# Designing a nanobody against a putative Se/S carrier protein-like domain

The target was the putative Se/S carrier protein-like domain-containing protein from Actinomycetota.

Target sequence: MREPTVPYVVYGFGSTHDALVGERTLLEADVTTVTIPTPKGIGGLCGISLRVPWLEGADADVALLRAGCRWTARIEMLDF

Starting nanobody, numbered sequentially along the chain: EVQLVESGGGLVQAGGSLRLSCVASGITVEDSPLAWYRQPPGNERDWVATIVEDKTQYADSVKGRFTVSRDNAKNTLYLQMNSLEPEDTATYYCWDLRKRIWGQGTLVTVSS

Predicted structure:
């Protein structure tokens, strides 16, 4: 018995520092954020990435850009 | 009802320039988080750029060549594409991040 897969946005970063700043930024903005190992093939120098529900992706983009937190990769899963 | 209508696509030689327009209705371009995406023939849709207020970010593949801007009086989002390469060939879409609405897209073909 499995729940339906929820679409996500995954943000990759060029450094662990940037990923941690991003995590804090999203949490302070009340964006649902899960720190995950960087998925194979999305690029970036650091091994951690941030996963956000697709429905909150706009709030995540806004919060990260306002804070000057620059991602190096952004992957969306819009379809199953 | 929200509508986004892209235009300005066409055939252009490598090294050339093109400006795409996305005319919006049902939203205010000034206040909306917006993005450009593209879908190369036979491939998945790729993120190109996002604009939120006065902040922008670009995919590495277009950084330094593409520029996003707004004309709030015309309620229009622009994508200025310079130094075009054949790999930029795609249908380009504007996207409203909060309404989750696409336009119909405009085809850009870059020939060598």
């Amino acid at each position: 018995m499995r729940e339906p897969t929820v679409p996500y946005v995954v943000y990759g970063f060029g450094s662990t520092h940037d990923a941690l700043v991003g995590e804090r930024t999203l949490l302070e903005a009340d964006v649902t954020t899960v720190t995950i190992p960087t998925p194979k093939g999305i690029g970036g120098l650091c091994g951690i990435s941030l996963r956000v529900p697709w429905l909150e992706g706009a709030d995540a983009d806004v919060a990260l850009l306002r804070a000057g937190c620059r991602w190096t990769a952004r992957i969306e899963m819009l379809d199953f | 009802e929200v509508q986004l209508v892209e235009s300005g696509g066409g055939l252009v030689q490598a090294g050339g320039s093109l400006r795409l327009s996305c005319v919006a209705s049902g939203i205010t371009v000034e206040d909306s988080p917006l993005a450009w995406y593209r879908q190369p023939p036979g491939n998945e849709r790729d993120w190109v750029a996002t604009i939120v207020e006065d902040k922008t970010q670009y995919a590495d593949s277009v950084k330094g060549r593409f520029t996003v801007s707004r004309d709030n009086a015309k309620n229009t989002l622009y994508l200025q594409m310079n130094s075009l390469e054949p790999e930029d060939t795609a249908t380009y879409y504007c996207w409203d991040l909060r309404k989750r609405i696409w336009g119909q897209g405009t085809l850009v073909t870059v020939s060598s």

All structures and binding changes described here are a computational model's predictions, not experimental observations.

## The CDRs along the target's helix

The first variant combined A35L in CDR1, Q57A in CDR2 and L97S in CDR3, and it scored above the starting design. The pose shifted. The binder's L35 just reached target A58, D61 and R74, while S97 kept only a trace of leucine's contact with that patch. A57 gave up glutamine's hydrogen bond to the backbone of target W71 but lay against L65 and W71. Binder Y37 and T50 also gained hydrogen bonds to target W54 and D61, respectively. No swap could be credited alone, and all three entered the incumbent, the best design so far.

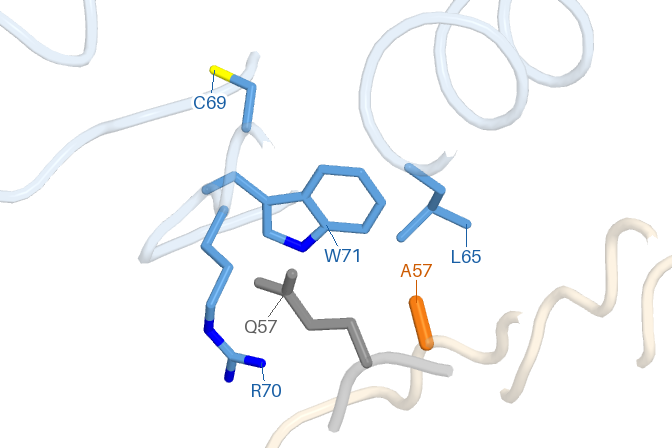
Q57A near target L65, R70 and W71, with the old side chain gray, the new one orange and target residues blue. Throughout, dashed lines are the polar contacts of just the one model drawn; only those that persist from model to model count as bonds in the text.

V52Y and K55R, both in CDR2, weakened predicted binding. The tyrosine kept valine's contact with target V62, lost L65 and hydrogen-bonded to R66, while the arginine bonded to the backbone of target L65. Perhaps the new bonds did not repay the lost hydrophobic contact, but the contacts left the cause unclear.

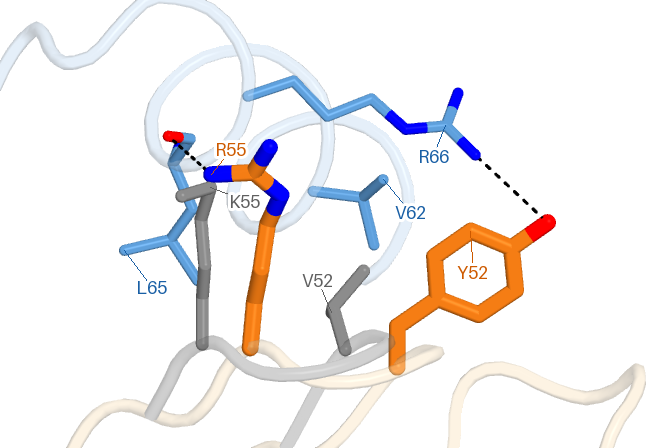
V52Y and K55R beside target V62, L65 and R66.

The variant with E53D in CDR2 and S97L and R100S in CDR3 was far inferior by the score. It could not be placed reliably on the target. In the incumbent, E53 formed a salt bridge with target R66 and R100 rested on target L55, so shortening both may have removed useful reach.

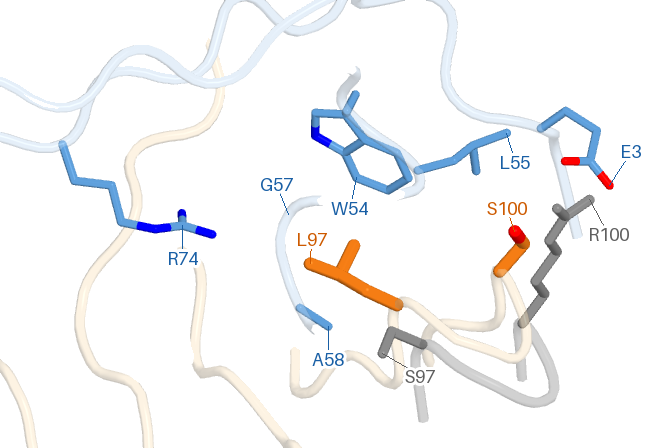
S97L and R100S near target W54, L55 and A58.

Pairing P33Y in CDR1 with S97V was predicted to be very damaging. No dependable pose emerged. The binder's proline had sat against target V62 and its serine had grazed A58, and bulkier side chains may not have fitted so close to the helix.

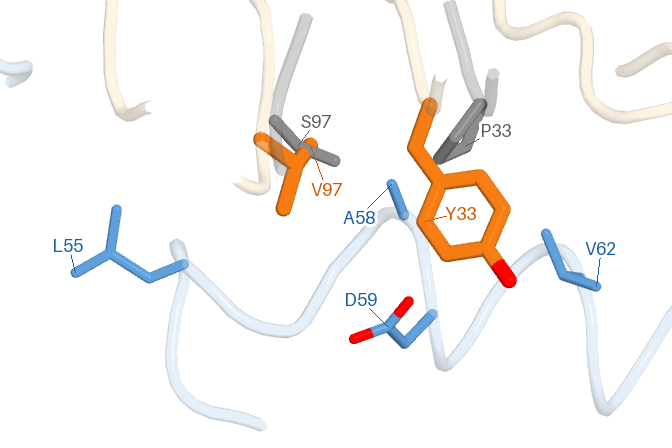
P33Y and S97V with target L55, A58, D59 and V62.

L35A, together with K99R in CDR3, scored far below the incumbent. Its binding mode was uncertain. Binder K99 had no lasting contact, whereas L35 reached toward target A58, D61 and R74, so losing the leucine seemed the likelier cause.

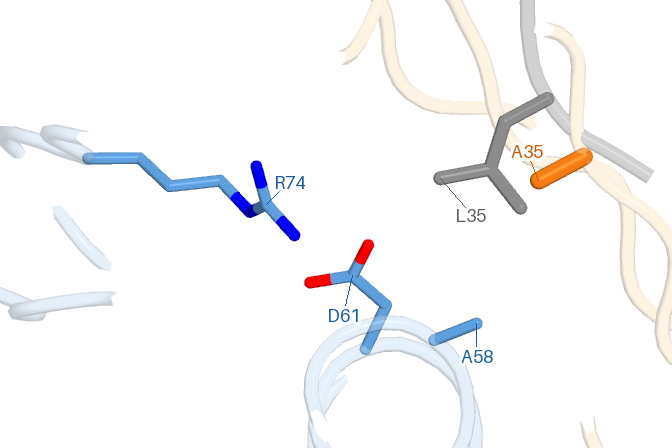
L35A beside target A58, D61 and R74.

## CDR2 near target R66, CDR3 near target A58

The CDR2 swaps V52D and T56S were expected to enhance affinity, and both were carried forward. Valine had touched target V62 and L65; aspartate kept V62 and formed a salt bridge with R66. The serine brushed target L65 just as threonine had, which suggested that the charge pairing mattered more. The framework also gained contacts, from E44 to target F80 and from R45 and Y93 to target M1.

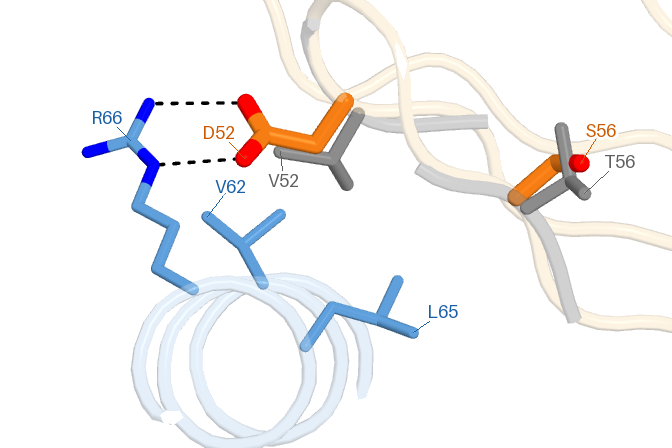
V52D and T56S alongside target V62, L65 and R66.

With D52I and S97Y, predicted binding was much weaker. The model found no convincing pose. Isoleucine could not preserve the salt bridge to target R66, and tyrosine may have crowded target L55 and A58, which serine had only skimmed.

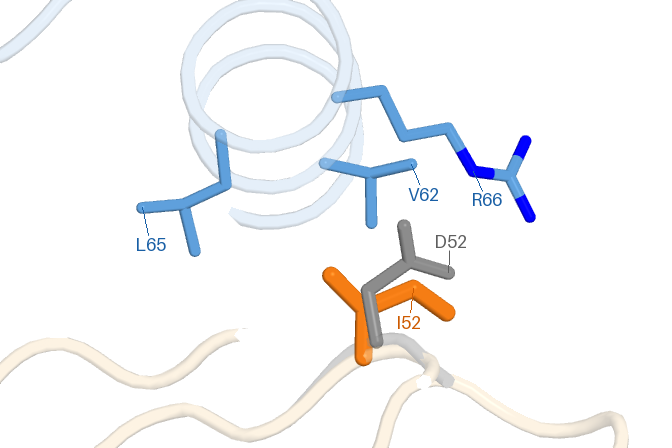
D52I near target V62, L65 and R66.

S56T with S97A scored far below the incumbent, leaving no trustworthy pose. Both serines had made only light contact, S56 with target L65 and S97 with target L55 and A58. The hydroxyl at position 97 may have mattered, but those contacts did not explain so large a drop.

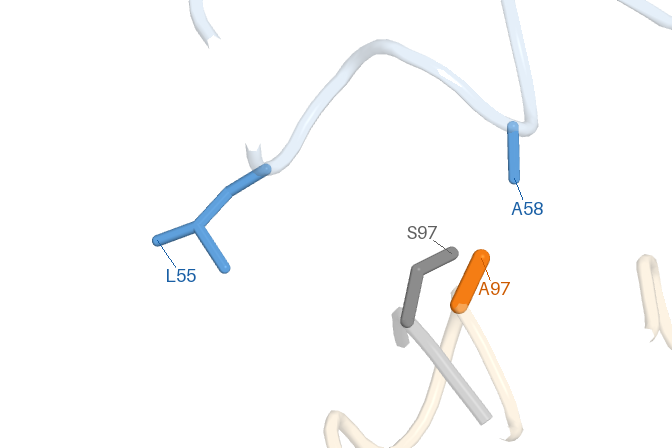
S97A near target L55 and A58, with the variant laid onto the earlier design's pose.

## Binder positions 33 and 55

Two CDR1 swaps, V29I and P33R, were predicted to be advantageous and joined the incumbent. Position 29 had no stable contact before or after. At position 33, proline's contact with target A58 gave way to a salt bridge with D59 and contact with V62. That pairing plausibly outweighed both the nearby positive charge of target R66 and the loss of framework contacts with target M1.

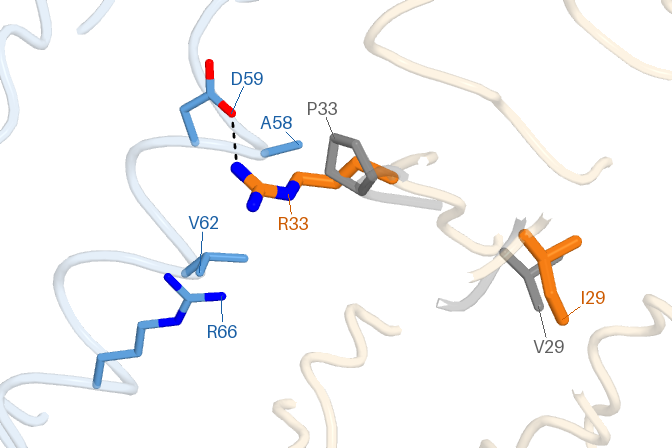
P33R and V29I, shown with target A58, D59, V62 and R66.

R33Y plus K55R was expected to reduce affinity sharply. The nanobody adopted a different pose, without the bridge from position 33 to target D59. The tyrosine lay against target L55 and E56. Binder position 55 left target L65 and R66 for W54, forming a salt bridge with E76 close to the like-charged R74. These new contacts were apparently a poor substitute.

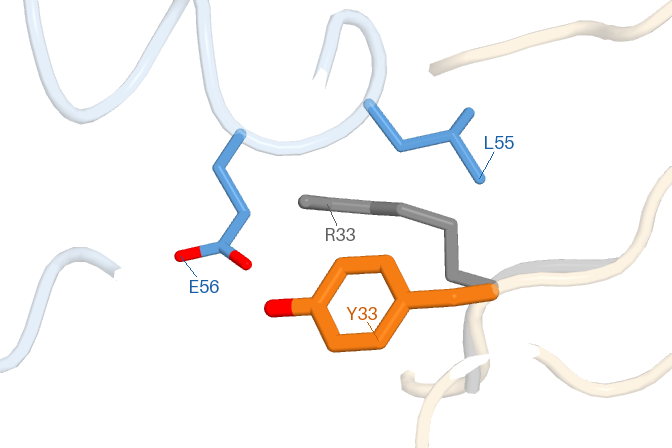
R33Y near target L55 and E56, with the old binder laid onto the new pose.

The variant carrying R33P and K55L was superior by the score and became the incumbent. Proline surrendered the bridge to target D59 but nestled against A58 and V62. Leucine covered target L65 and R66 as lysine had, while binder D52 lost some packing against R66 but kept its salt bridge. Each swap removed a positive charge near target R66, so reduced repulsion was a plausible explanation.

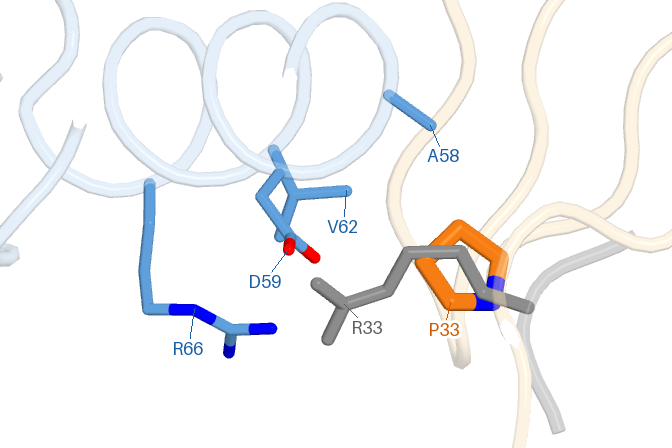
R33P beside target A58, D59, V62 and R66.

## CDR3 at target W54 and L55, and the neighboring loops

T50N and S56L in CDR2, combined with R100W in CDR3, made predicted binding far weaker. The complex could not be modelled with confidence. The binder's T50 had hydrogen-bonded to target D61, S56 had brushed L65 and R100 had leaned on L55. Asparagine may have spoiled the hydrogen bond's geometry, though any of the swaps could have contributed.

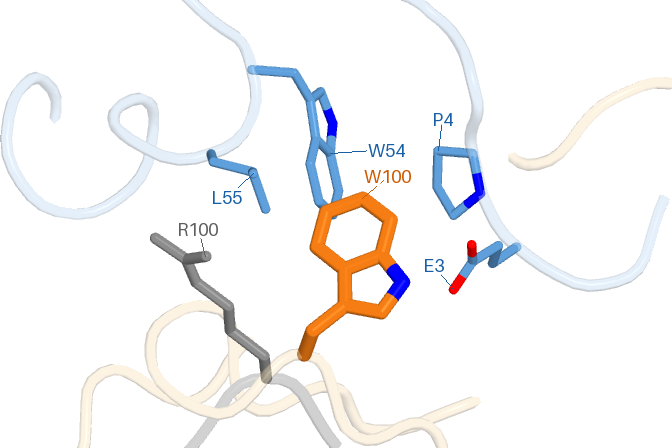
R100W near target E3, P4, W54 and L55, with the variant laid onto the earlier design's pose.

P33M with R100L scored below the incumbent. Methionine retained proline's contacts with target A58 and V62, but leucine scarcely reached target L55. The cost may have come from losing arginine's length, proline's rigidity or both.

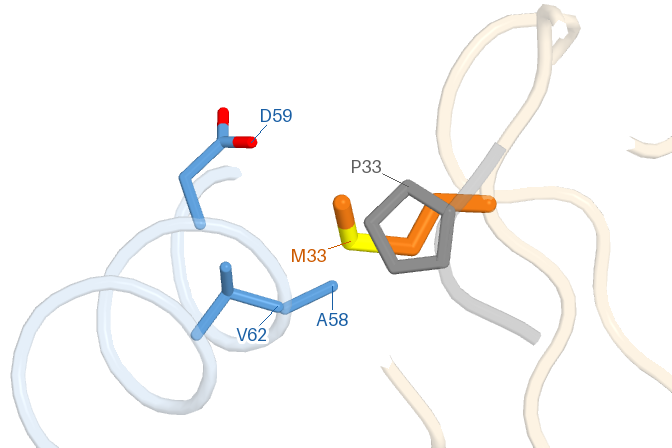
P33M next to target A58, D59 and V62.

Together, P33W, D52I and R100V were predicted to be highly damaging. No reliable pose remained. The variant put a large ring where proline had met target A58 and V62, removed the charge paired with target R66, and shortened the side chain facing target L55. Each was a plausible liability.

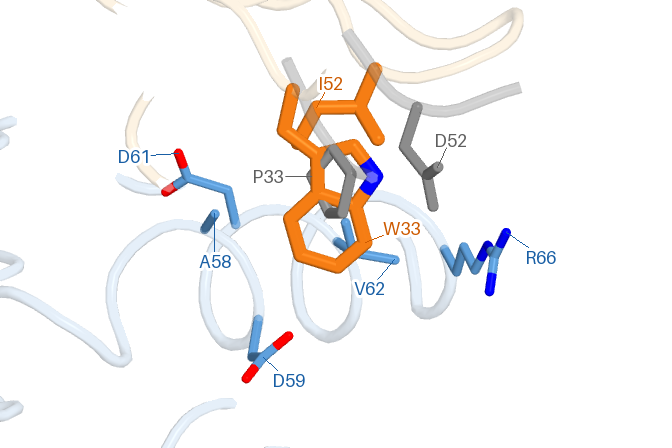
P33W and D52I with target A58, D59, D61, V62 and R66.

The CDR3 pair W95V and R100W was inferior by the score. Valine lost the contact that binder W95 had made with target W54. The new tryptophan at position 100 touched target W54 and L55 and hydrogen-bonded to the latter's backbone, yet this apparently could not replace the ring at position 95.

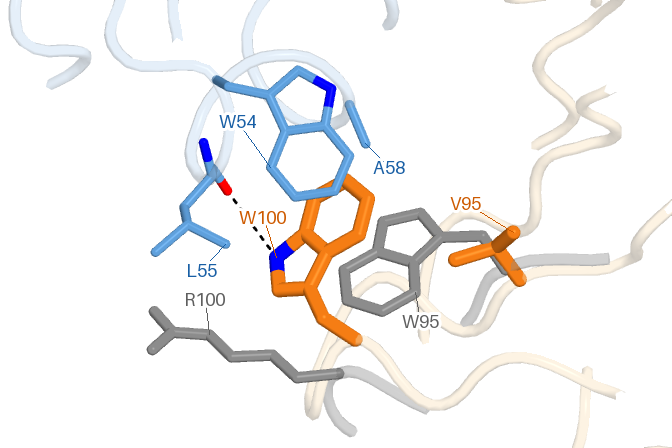
W95V and R100W near target W54, L55 and A58.

## The helix face from target A58 to R66

E53W and S56L in CDR2 were expected to reduce affinity greatly. The variant had no well-defined placement. The original residues had only grazed target R66 and L65, respectively, so lost contacts explained little. Larger hydrophobic groups may have suited this edge poorly.

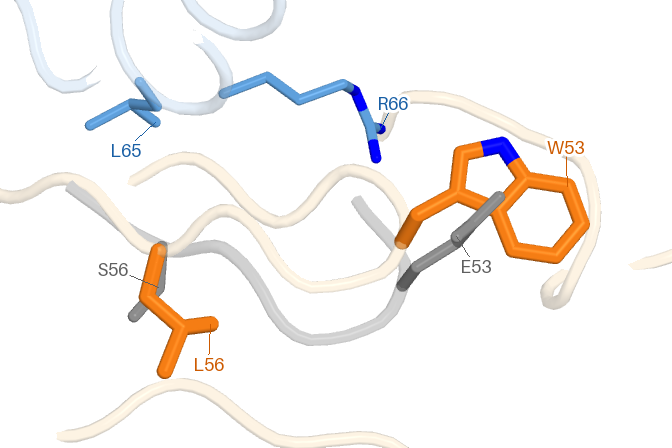
E53W and S56L near target L65 and R66, with the variant laid onto the earlier design's pose.

Combining P33D with S97I gave much weaker predicted binding and an unresolved pose. Aspartate brought a negative charge to a site facing the target's nonpolar A58 and V62, near its acidic D59. The branched isoleucine may also have crowded target A58.

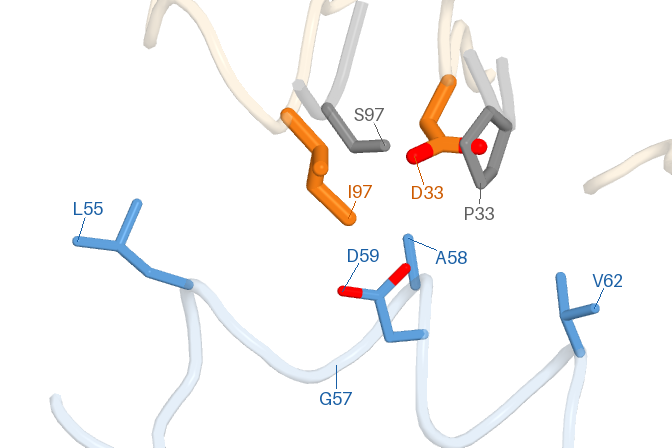
P33D and S97I near target L55, A58, D59 and V62, with the variant laid onto the earlier design's pose.

L55E in CDR2 with R98Y in CDR3 scored far below the incumbent. Glutamate still touched target L65 but lost R66, despite their opposite charges. Tyrosine replaced arginine's salt bridge to target D59 with a hydrogen bond. Reduced packing and the missing charge pair probably shared the blame.

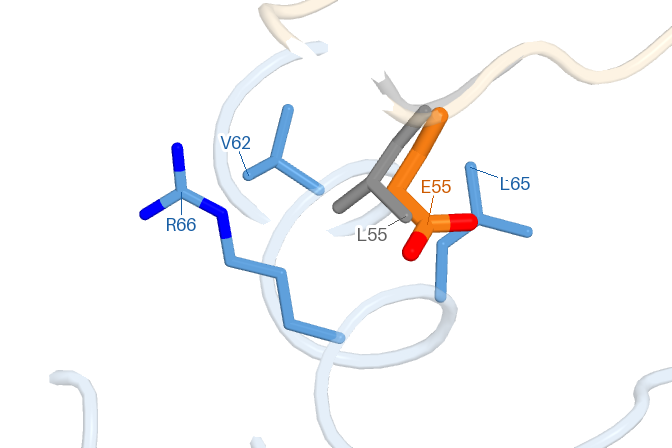
L55E beside target V62, L65 and R66.

L35A with S56T was predicted to be strongly damaging. Alanine lost leucine's contact with target A58, although binder T50 now touched that residue. The new threonine skimmed target L65 much as serine had. As with the earlier L35A variant, this suggested that leucine filled useful space, though the swap was never tested alone.

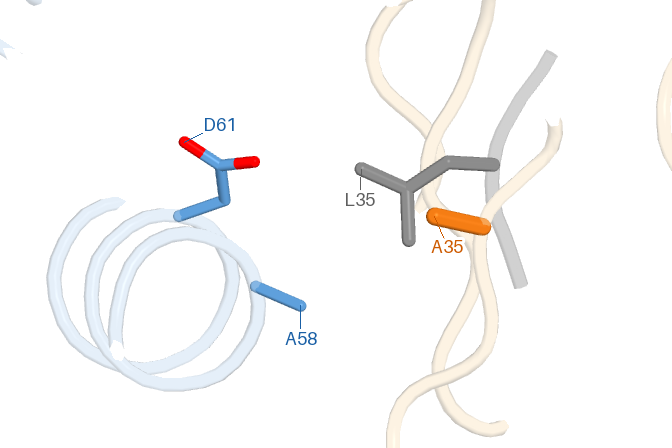
L35A near target A58 and D61.

## What this target wants from a binder

The best design came from the R33P and K55L variant and scored far above the start. It carried V29I, A35L, V52D, K55L, T56S, Q57A and L97S, and its interface was predicted with confidence.

Final sequence: EVQLVESGGGLVQAGGSLRLSCVASGITIEDSPLLWYRQPPGNERDWVATIDEDLSAYADSVKGRFTVSRDNAKNTLYLQMNSLEPEDTATYYCWDSRKRIWGQGTLVTVSS

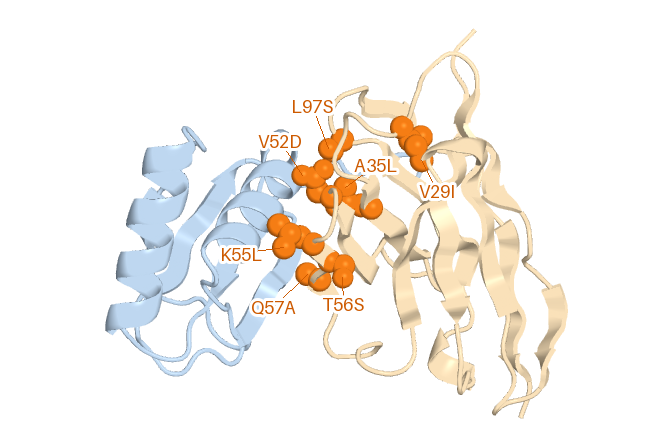
The final complex, with the target pale blue, the binder pale orange and side chains that differ from the start as orange spheres.

The predictions favored nonpolar side chains along the target's helix: binder P33 against A58 and V62, L35 against A58, and the binder's L55 and A57 around target L65. They also favored complementary polar partners, with binder D52 opposite target R66, R98 opposite D59, and T50 hydrogen-bonded to D61. The binder's aromatic Y37, W95 and W102 gathered around target W54, while its W47 met target R74 and its long R100 reached target L55.

The predictions disfavored aromatic or acidic residues at binder position 33, shrinking L35 or W95, and removing the charge from D52 or R98. Every variant that replaced S56 or S97 also fared far worse. Because swaps always came in groups, these preferences remain inferences, but they point to a binder with compact side chains close to the helix, leucines where reach is needed, and opposite charges facing target D59 and R66.